Biochemist: The target is the 50S ribosome-binding protein YggL: MKSLSAHEINKPRNRRLRKKLRIAEFREFGIDIRIVFCREIISHDAALDLWIDFVESQDWAFGGGGNEGGESFSGFICHSGRGTLAEPDLLAIQEWSKKQNWIKNVTHNLQDAWHSN

The starting nanobody, numbered sequentially along its chain, is: EVQLVESGGRLVRTGGSLRLSCAASGSTFDIDLVGWFRQAPGKEREVVALILIGDGRTWHADFVKGRFTISRDNAKNTVYLQMNSLKPEDTAVYYCAALLKSTRRHYWGQGTQVTVSS

Predicted starting complex, target first:
């Protein structure tokens, strides 16, 4: 489904169309993410593996990556099926990241998963 | 095994448009998502746009929002990146990558060079 413009999002529509188009009360959010980590502690592949394990434990999907041998990776998280991410999920990422001794910085914010372009 | 072949990269002028293609072959049933990435000289590779194959959700990085659009042709197993309003800072090697559900591994294409002249 193509992203809708602000004009198209605001058009009156019945409930079925609002649900199909993921607008209004049916908006679904994901999270933009960037993680900077310490290469002296963990390799890029190992860091990504731990991140993906956490993502999957939450029933999320992640798309993204970075340079092999680099010090960061970034991308987008969304619900693996129907559903939305919200502020508690940002907190879950923050809490998980505090337990990881290899993370220098995490940047994360909510973004519409369907109509963000 | 999945094989990805990018095409369409070339020299274009500032303000121009270009369409990149990523054709997938091999064991394509297991592809979860496809993404476009880019690497400019002296910079880390960065994600440009993503598409989830199962339901068609897309994501675009802020630096290309409104200018680039990822899309797919289900019949051809091909993912596209439509690039409009190109700027010199868009000059990079563009890669497509596929994430497989079963392996959680990215399979990368060879890359295609996009050069935007002033």
């Amino acid at each position: 489904m193509k992203s809708l413009s602000a004009h198209e999002i605001n058009k009156p529509r019945n409930r079925r169309l609002r649900k199909k188009l993921r607008i209004a009360e049916f908006r679904e959010f994901g999270i933009d993410i960037r993680i900077v980590f310490c290469r002296e502690i963990i390799s890029h592949d190992a860091a990504l593996d731990l991140w993906i394990d956490f993502v999957e434990s939450q029933d999320w999907a992640f798309g993204g990556g970075g340079n092999e041998g680099g010090e960061s990776f970034s991308g987008f998280i969304c619900h693996s099926g129907r559903g939305t991410l919200a502020e508690p999920d940002l907190l879950a990422i923050q809490e998980w990241s505090k337990k990881q001794n290899w993370i220098k910085n995490v940047t994360h914010n909510l973004q519409d998963a369907w109509h963000s372009n | 095994e999945v094989q990805l072949v990018e095409s369409g990269g070339r020299l274009v002028r500032t303000g121009g448009s270009l369409r990149l293609s990523c054709a997938a072959s091999g064991s394509t049933f297991d592809i979860d998502l496809v993404g476009w990435f880019r690497q400019a000289p002296g910079k880390e590779r960065e994600v440009v746009a993503l598409i989830l194959i199962g339901d068609g959700r897309t994501w675009h990085a802020d630096f290309v929002k409104g200018r680039f659009t990822i899309s797919r042709d289900n019949a051809k197993n091909t993912v596209y990146l439509q690039m409009n309003s190109l700027k010199p800072e868009d000059t990079a090697v563009y890669y497509c990558a596929a994430l497989l559900k079963s392996t959680r591994r990215h399979y990368w294409g060879q890359g295609t060079q996009v050069t935007v002249s002033s």

Structural biologist: All structures and outcomes here come from computational prediction, with nothing measured.

Biochemist: What's the verdict on changing the binder's arginine 105 to lysine?

Structural biologist: Arg105, in CDR3, has no stable contact with the target. The prediction is neutral, with binding about unchanged. Lysine finds no partner either and preserves the charge, which probably explains the indifference. The starting design remains our template.

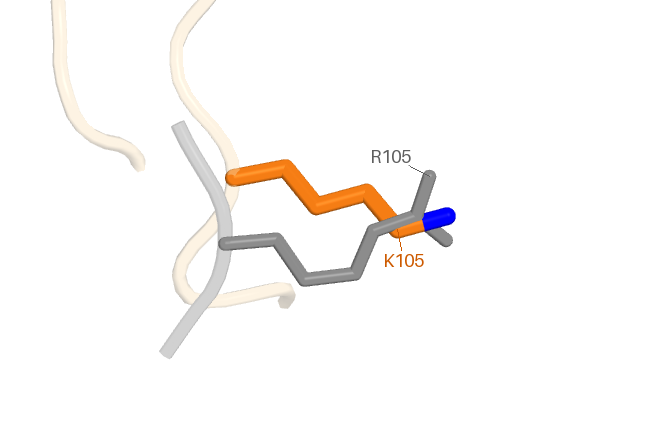
Arginine 105 to lysine, with the old side chain gray and the new one orange; target residues, blue in close-ups, are too distant to appear here. Only one of the repeated predictions is pictured each time, with dashes for its possible hydrogen bonds; the text goes by what most predictions agree on, which may be fewer bonds.

Biochemist: If we changed leucine 50 to glutamate, would binding suffer?

Structural biologist: Leu50, in CDR2, rests against the target's Gly63. Yes, predicted binding suffers badly. The mutant cannot be placed reliably on the target. Glycine leaves its backbone open to close packing, and burying a carboxylate there would probably cost hydration with little in return.

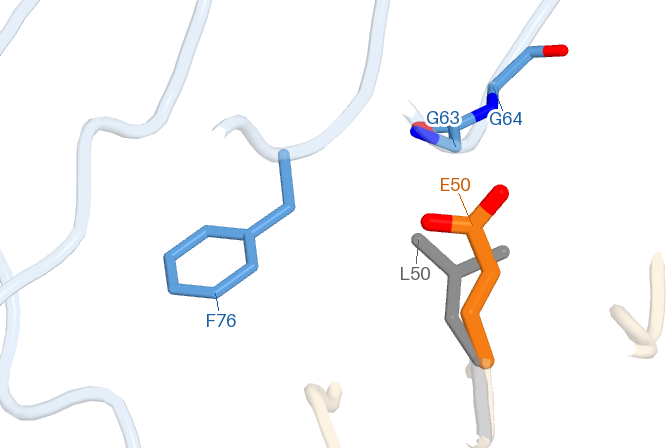
Leucine 50 to glutamate, overlaid on the template's pose beside target Gly63, Gly64 and Phe76.

Biochemist: What's glycine 56 to tyrosine likely to do to binding?

Structural biologist: This CDR2 glycine only grazes the target's Met1. Likely nothing, according to the prediction. Tyrosine also just brushes Met1, so there seems to be room for a ring but little for it to grip.

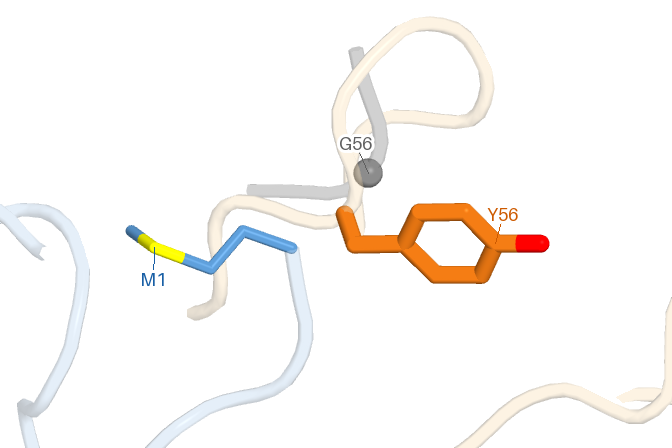
Glycine 56 to tyrosine, near target Met1.

Biochemist: What happens if we go with leucine 50 to tyrosine and histidine 106 to aspartate?

Structural biologist: Leu50 sits against target Gly63, while His106 in CDR3 lightly touches target Gly64. Predicted binding gets much weaker. No dependable bound arrangement emerges. A bulky ring or a new negative charge could disturb packing over these glycines, but their effects can't be separated.

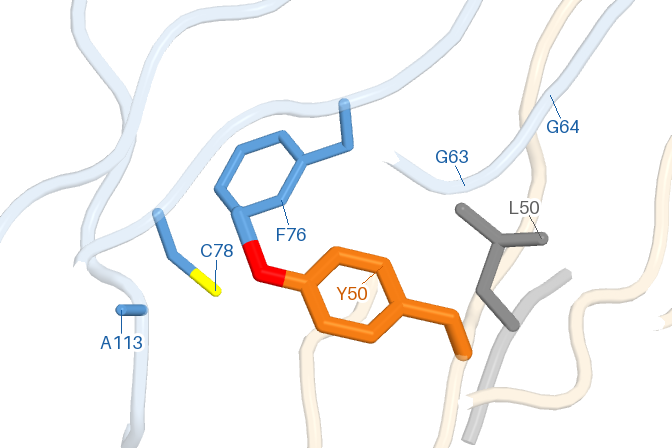
Leucine 50 to tyrosine, with target Gly63, Gly64, Phe76, Cys78 and Ala113.

Biochemist: Does arginine 57 to serine improve binding?

Structural biologist: Arg57, in CDR2, lies against target Cys78, Ala113 and Trp114 and hydrogen-bonds to the backbone of His79. No, it makes predicted binding far worse. The binder's placement becomes uncertain. Serine is presumably too short to provide that packing and reach the backbone.

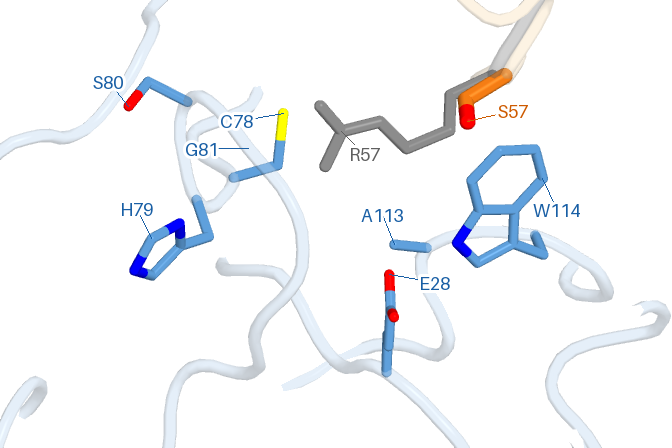
Arginine 57 to serine, overlaid on the template's pose near target Cys78, His79, Ala113 and Trp114.

Biochemist: What's the verdict on leucine 33 to isoleucine with leucine 52 to glycine?

Structural biologist: Leu33 in CDR1 skims target Phe62 and Gly63, and Leu52 in CDR2 skims target Cys78. Neutral: computed binding is about the same. Ile33 keeps the light contacts, while Gly52 has no lasting one. Apparently Leu52 contributes little. Neither substitution is carried forward from this mutant.

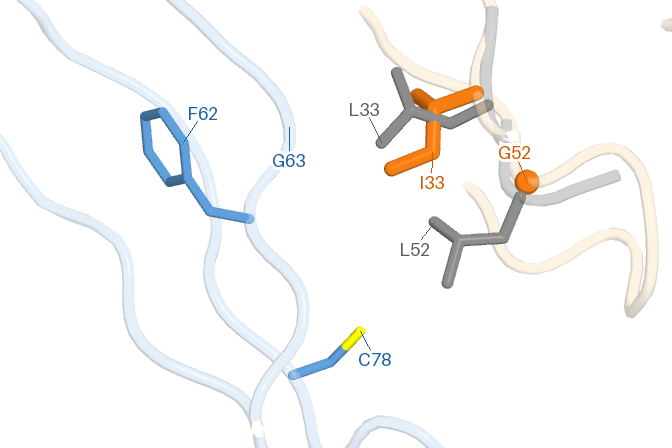
Leucine 33 to isoleucine and leucine 52 to glycine, with target Phe62, Gly63 and Cys78.

Biochemist: Would binding suffer with leucine 50 to glutamine and aspartate 55 to serine?

Structural biologist: Leu50 covers target Gly63, and Asp55, also in CDR2, leans on target Trp114. Yes, modelled binding suffers greatly, and no trustworthy complex forms. Glutamine is uncharged, so polarity alone may be unwelcome at position 50, though losing Asp55 could also contribute.

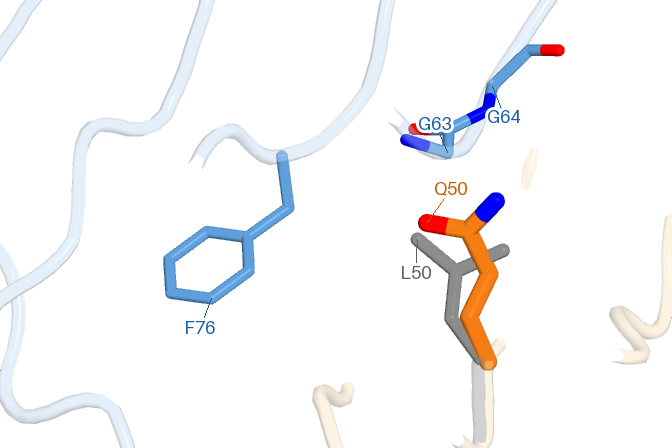
Leucine 50 to glutamine, overlaid on the template's pose beside target Gly63, Gly64 and Phe76.

Biochemist: What are leucine 50 to tryptophan and tryptophan 59 to histidine likely to do?

Structural biologist: Leu50 meets target Gly63. Trp59, in CDR2, packs against target Asp32 and Phe76 and hydrogen-bonds to that aspartate. They likely diminish binding, the prediction says.

Trp50 contacts target Gly63 and Phe76 and bonds to the Gly63 backbone. His59 keeps the hydrogen bond and the Phe76 contact but stops packing against Asp32. Elsewhere, binder Arg57 loses target Cys78 and gains a backbone bond to Ser80. Extra bulk at 50 may shift the fit, or the smaller ring at 59 may cover too little.

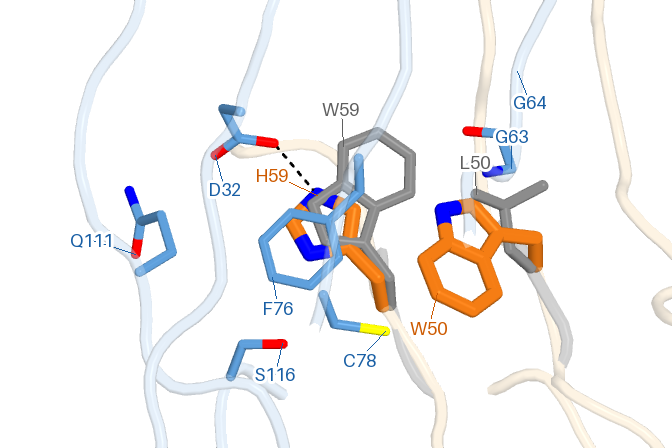
Leucine 50 to tryptophan and tryptophan 59 to histidine, with target Asp32, Gly63, Phe76 and Cys78.

Biochemist: What happens with aspartate 55 to serine plus arginine 57 to serine?

Structural biologist: Both residues touch target Trp114, and Arg57 also reaches Cys78, His79 and Ala113. Binding is predicted to get much weaker, with no convincing placement. Serine at 57 is similarly damaging alone, so this says little about position 55.

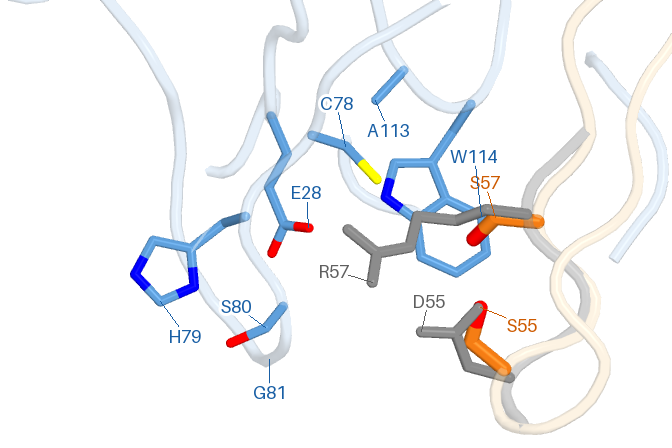
Aspartate 55 and arginine 57 to serine, overlaid on the template's pose near target Cys78, His79, Ala113 and Trp114.

Biochemist: Does leucine 52 to tyrosine, with leucine 99 to glutamine, improve binding?

Structural biologist: Leu52 has only glancing contact with target Cys78, as does CDR3's Leu99 with target Phe62. Yes, predicted binding improves. Tyr52 packs against target Phe76 and Cys78 and hydrogen-bonds to the backbones of Gly63 and Phe76, while Gln99 still just grazes Phe62. The binder's framework also gains contacts, Phe37 with target Gly65 and Glu44 with target Gly70.

A ring tipped with a hydroxyl plausibly suits this mix of nonpolar surface and exposed backbone, but neither substitution can take sole credit. This mutant becomes the template.

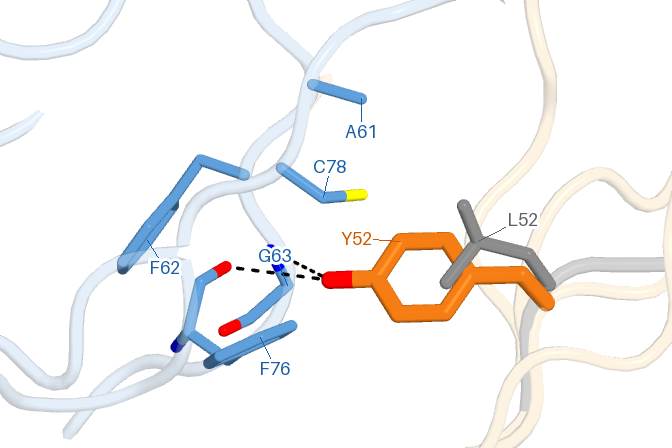
Leucine 52 to tyrosine, with target Phe62, Gly63, Phe76 and Cys78.

Biochemist: What's the verdict on glutamine 99 to arginine and histidine 106 to serine?

Structural biologist: They lightly touch target Phe62 and Gly64, respectively. Unfavourable, with weaker predicted binding. Arg99 gains a hydrogen bond to the Phe62 backbone, but Ser106 has no consistent contact. Perhaps the new bond fails to offset the missing histidine ring, though either substitution could be responsible.

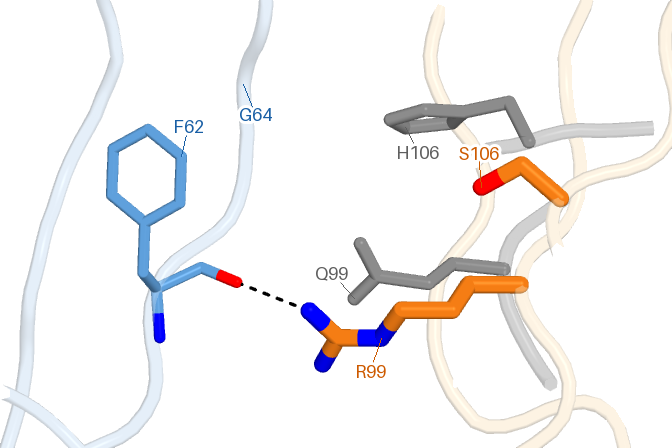
Glutamine 99 to arginine and histidine 106 to serine, with target Phe62 and Gly64.

Biochemist: If we changed tyrosine 52 to alanine and arginine 104 to glycine, would binding suffer?

Structural biologist: Tyr52 engages target Gly63, Phe76 and Cys78. Arg104, in CDR3, meets a target helix, lying against Ile52 and forming a salt bridge with Glu56. Yes, binding is expected to suffer. Ala52 loses touch, Gly104 scarcely reaches the helix, and the framework contacts with target Gly65 and Gly70 disappear. Lost packing and charge pairing are plausible causes, in unknown proportions.

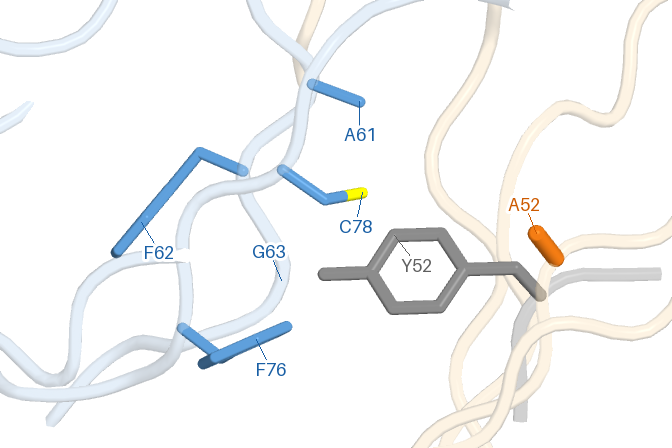
Tyrosine 52 to alanine, with target Phe62, Gly63, Phe76 and Cys78.

Biochemist: What are arginine 57 to aspartate and arginine 105 to lysine likely to do?

Structural biologist: Arg57 holds target Cys78, His79 and Trp114, and in this template Arg105 forms salt bridges with target Asp45 and Asp49. They likely diminish binding, going by the prediction. The binder adopts a different pose: Asp57 contacts target Lys2 and Leu4 and pairs with Lys20, while Lys105 meets target Ser80. A short acidic side chain probably cannot fill Arg57's role in the original arrangement.

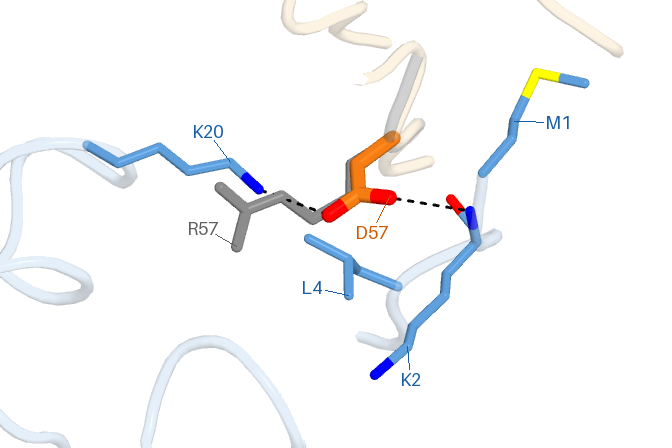
Arginine 57 to aspartate, with the template overlaid on the new pose near target Met1, Lys2, Leu4 and Lys20.

Biochemist: What happens if we go with arginine 105 to lysine alone on this template?

Structural biologist: Arg105 starts with those bridges to target Asp45 and Asp49. Predicted binding improves. Lys105 has no stable target partner; binder Trp59 gains packing against target Asp32, and binder Glu44 loses it against Asn67. These contacts don't readily explain the gain. The same substitution is neutral in the starting design, so its effect appears to depend on context. Lys105 joins the template.

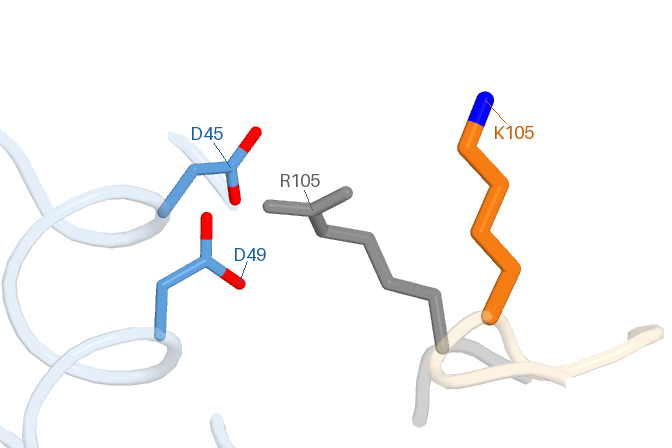
Arginine 105 to lysine, with target Asp45 and Asp49.

Biochemist: Does tyrosine 52 to aspartate improve binding?

Structural biologist: Here Tyr52 bonds to the target's Phe76 backbone and rests against Cys78. No, the prediction is roughly neutral. Asp52 makes no persistent contact, and some others vanish, including binder Arg57's bond to target His79. However, binder Lys65 pairs with target Asp32, Gln99 bonds to the target's Gly64 backbone, and Lys101 meets target Ala61. These gains may compensate, so tyrosine seems dispensable here. The template keeps Tyr52.

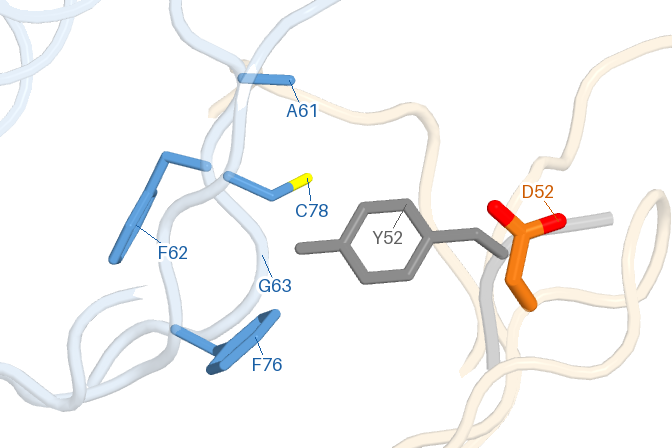
Tyrosine 52 to aspartate, with target Ala61, Gly63, Phe76 and Cys78.

Biochemist: What's the verdict on histidine 106 to threonine?

Structural biologist: His106 now hydrogen-bonds to the backbone of target Gly64. Strongly unfavourable, with far weaker predicted binding. Thr106 holds no steady contact, binder Gln99 loses its backbone bond to target Phe62, and Arg104 loses its bridge to target Asp53. Threonine, like serine, is probably too short, and histidine may also help position the surrounding CDR3.

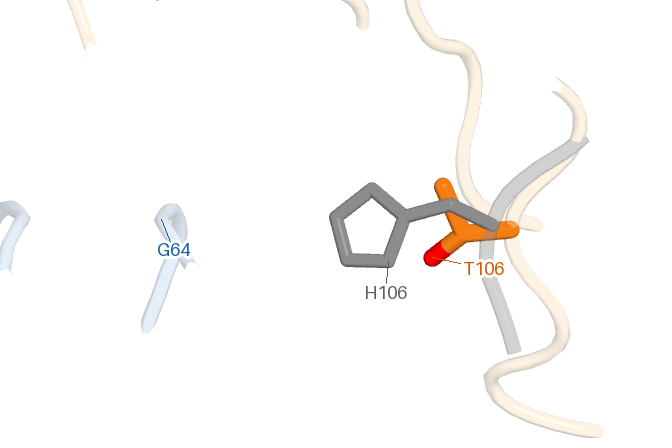
Histidine 106 to threonine, beside target Gly64.

Biochemist: If we changed leucine 33 to isoleucine by itself, would binding suffer?

Structural biologist: In this template Leu33 sits against target Gly63. No, modelled binding actually improves. Ile33 keeps that contact, while binder Tyr52 and Gln99 gain bonds to the backbones of target Gly63 and Gly64, respectively. Binder Val47 loses its packing against Gly64. Isoleucine branches nearer the backbone, which may help its neighbours settle along the target strand. This mutant is the new template.

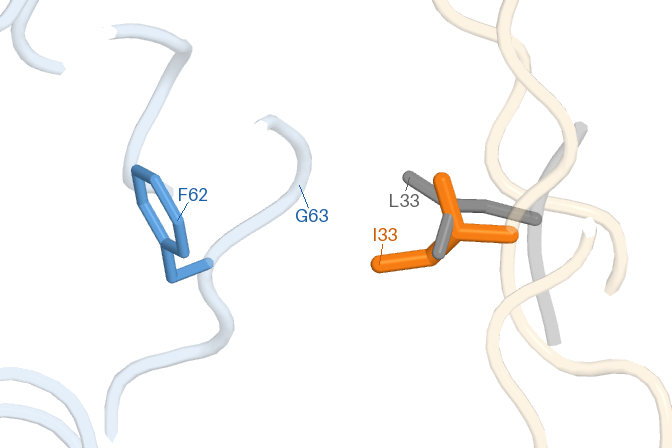
Leucine 33 to isoleucine, with target Phe62 and Gly63.

Biochemist: What's arginine 57 to lysine likely to do?

Structural biologist: Arg57 lies along target Cys78, Ala113 and Trp114 and bonds to the His79 backbone. Likely nothing, as computed binding holds steady. Lysine reproduces all those contacts, although binder Glu44 loses packing against target Gly70 and a backbone bond to Glu71. A long chain ending in a positive hydrogen-bond donor seems sufficient, and serine and aspartate both lack one. The template retains Arg57.

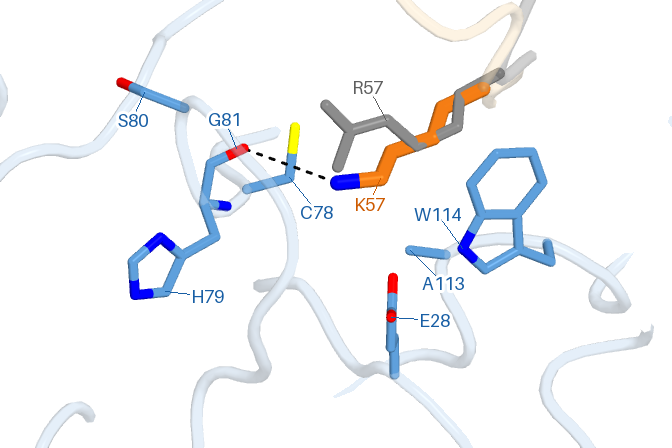
Arginine 57 to lysine, with target Cys78, His79, Ala113 and Trp114.

Biochemist: Which design comes out best overall?

Structural biologist: The one combining leucine 33 to isoleucine, leucine 52 to tyrosine, leucine 99 to glutamine and arginine 105 to lysine. Its predicted binding is far better than the starting design's, and its interface is modelled with confidence: EVQLVESGGRLVRTGGSLRLSCAASGSTFDIDIVGWFRQAPGKEREVVALIYIGDGRTWHADFVKGRFTISRDNAKNTVYLQMNSLKPEDTAVYYCAAQLKSTRKHYWGQGTQVTVSS

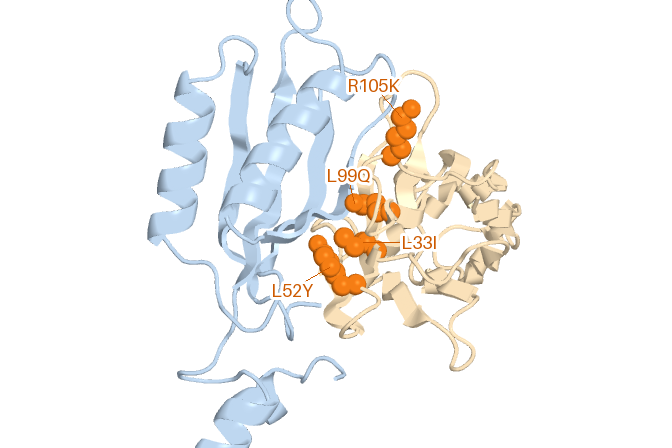
The final complex, with the target pale blue, the binder pale orange and side chains that differ from the start as orange spheres.

Biochemist: So what does this target want from a binder?

Structural biologist: The predictions favour close packing and backbone hydrogen bonds along the target's glycine-rich strand, from Phe62 to Gly65. On the binder, that means medium-sized nonpolar side chains, leucine at 50 and isoleucine at 33, with histidine at 106. Tyr52 and Gln99 help as a pair and both bond to that strand, although aspartate is tolerated at 52.

Binder position 57 calls for a long, positive side chain, arginine or lysine, to meet target Cys78, His79 and Trp114. Trp59 covers target Asp32 and Phe76, and Arg104 pairs with target Asp53 and Glu56. Both look worth keeping, though neither is changed alone. Framework residues such as Phe37 and Glu44 extend the interface, and lysine is preferred at 105 once Tyr52 and Gln99 are present, for unclear reasons.

The predictions argue against glutamate at 50, and probably other polar or bulky residues there, and against short side chains at 57 or 106. They also favour judging the whole interface, since a mutant can gain a hydrogen bond and fare worse, or give up salt bridges and fare better.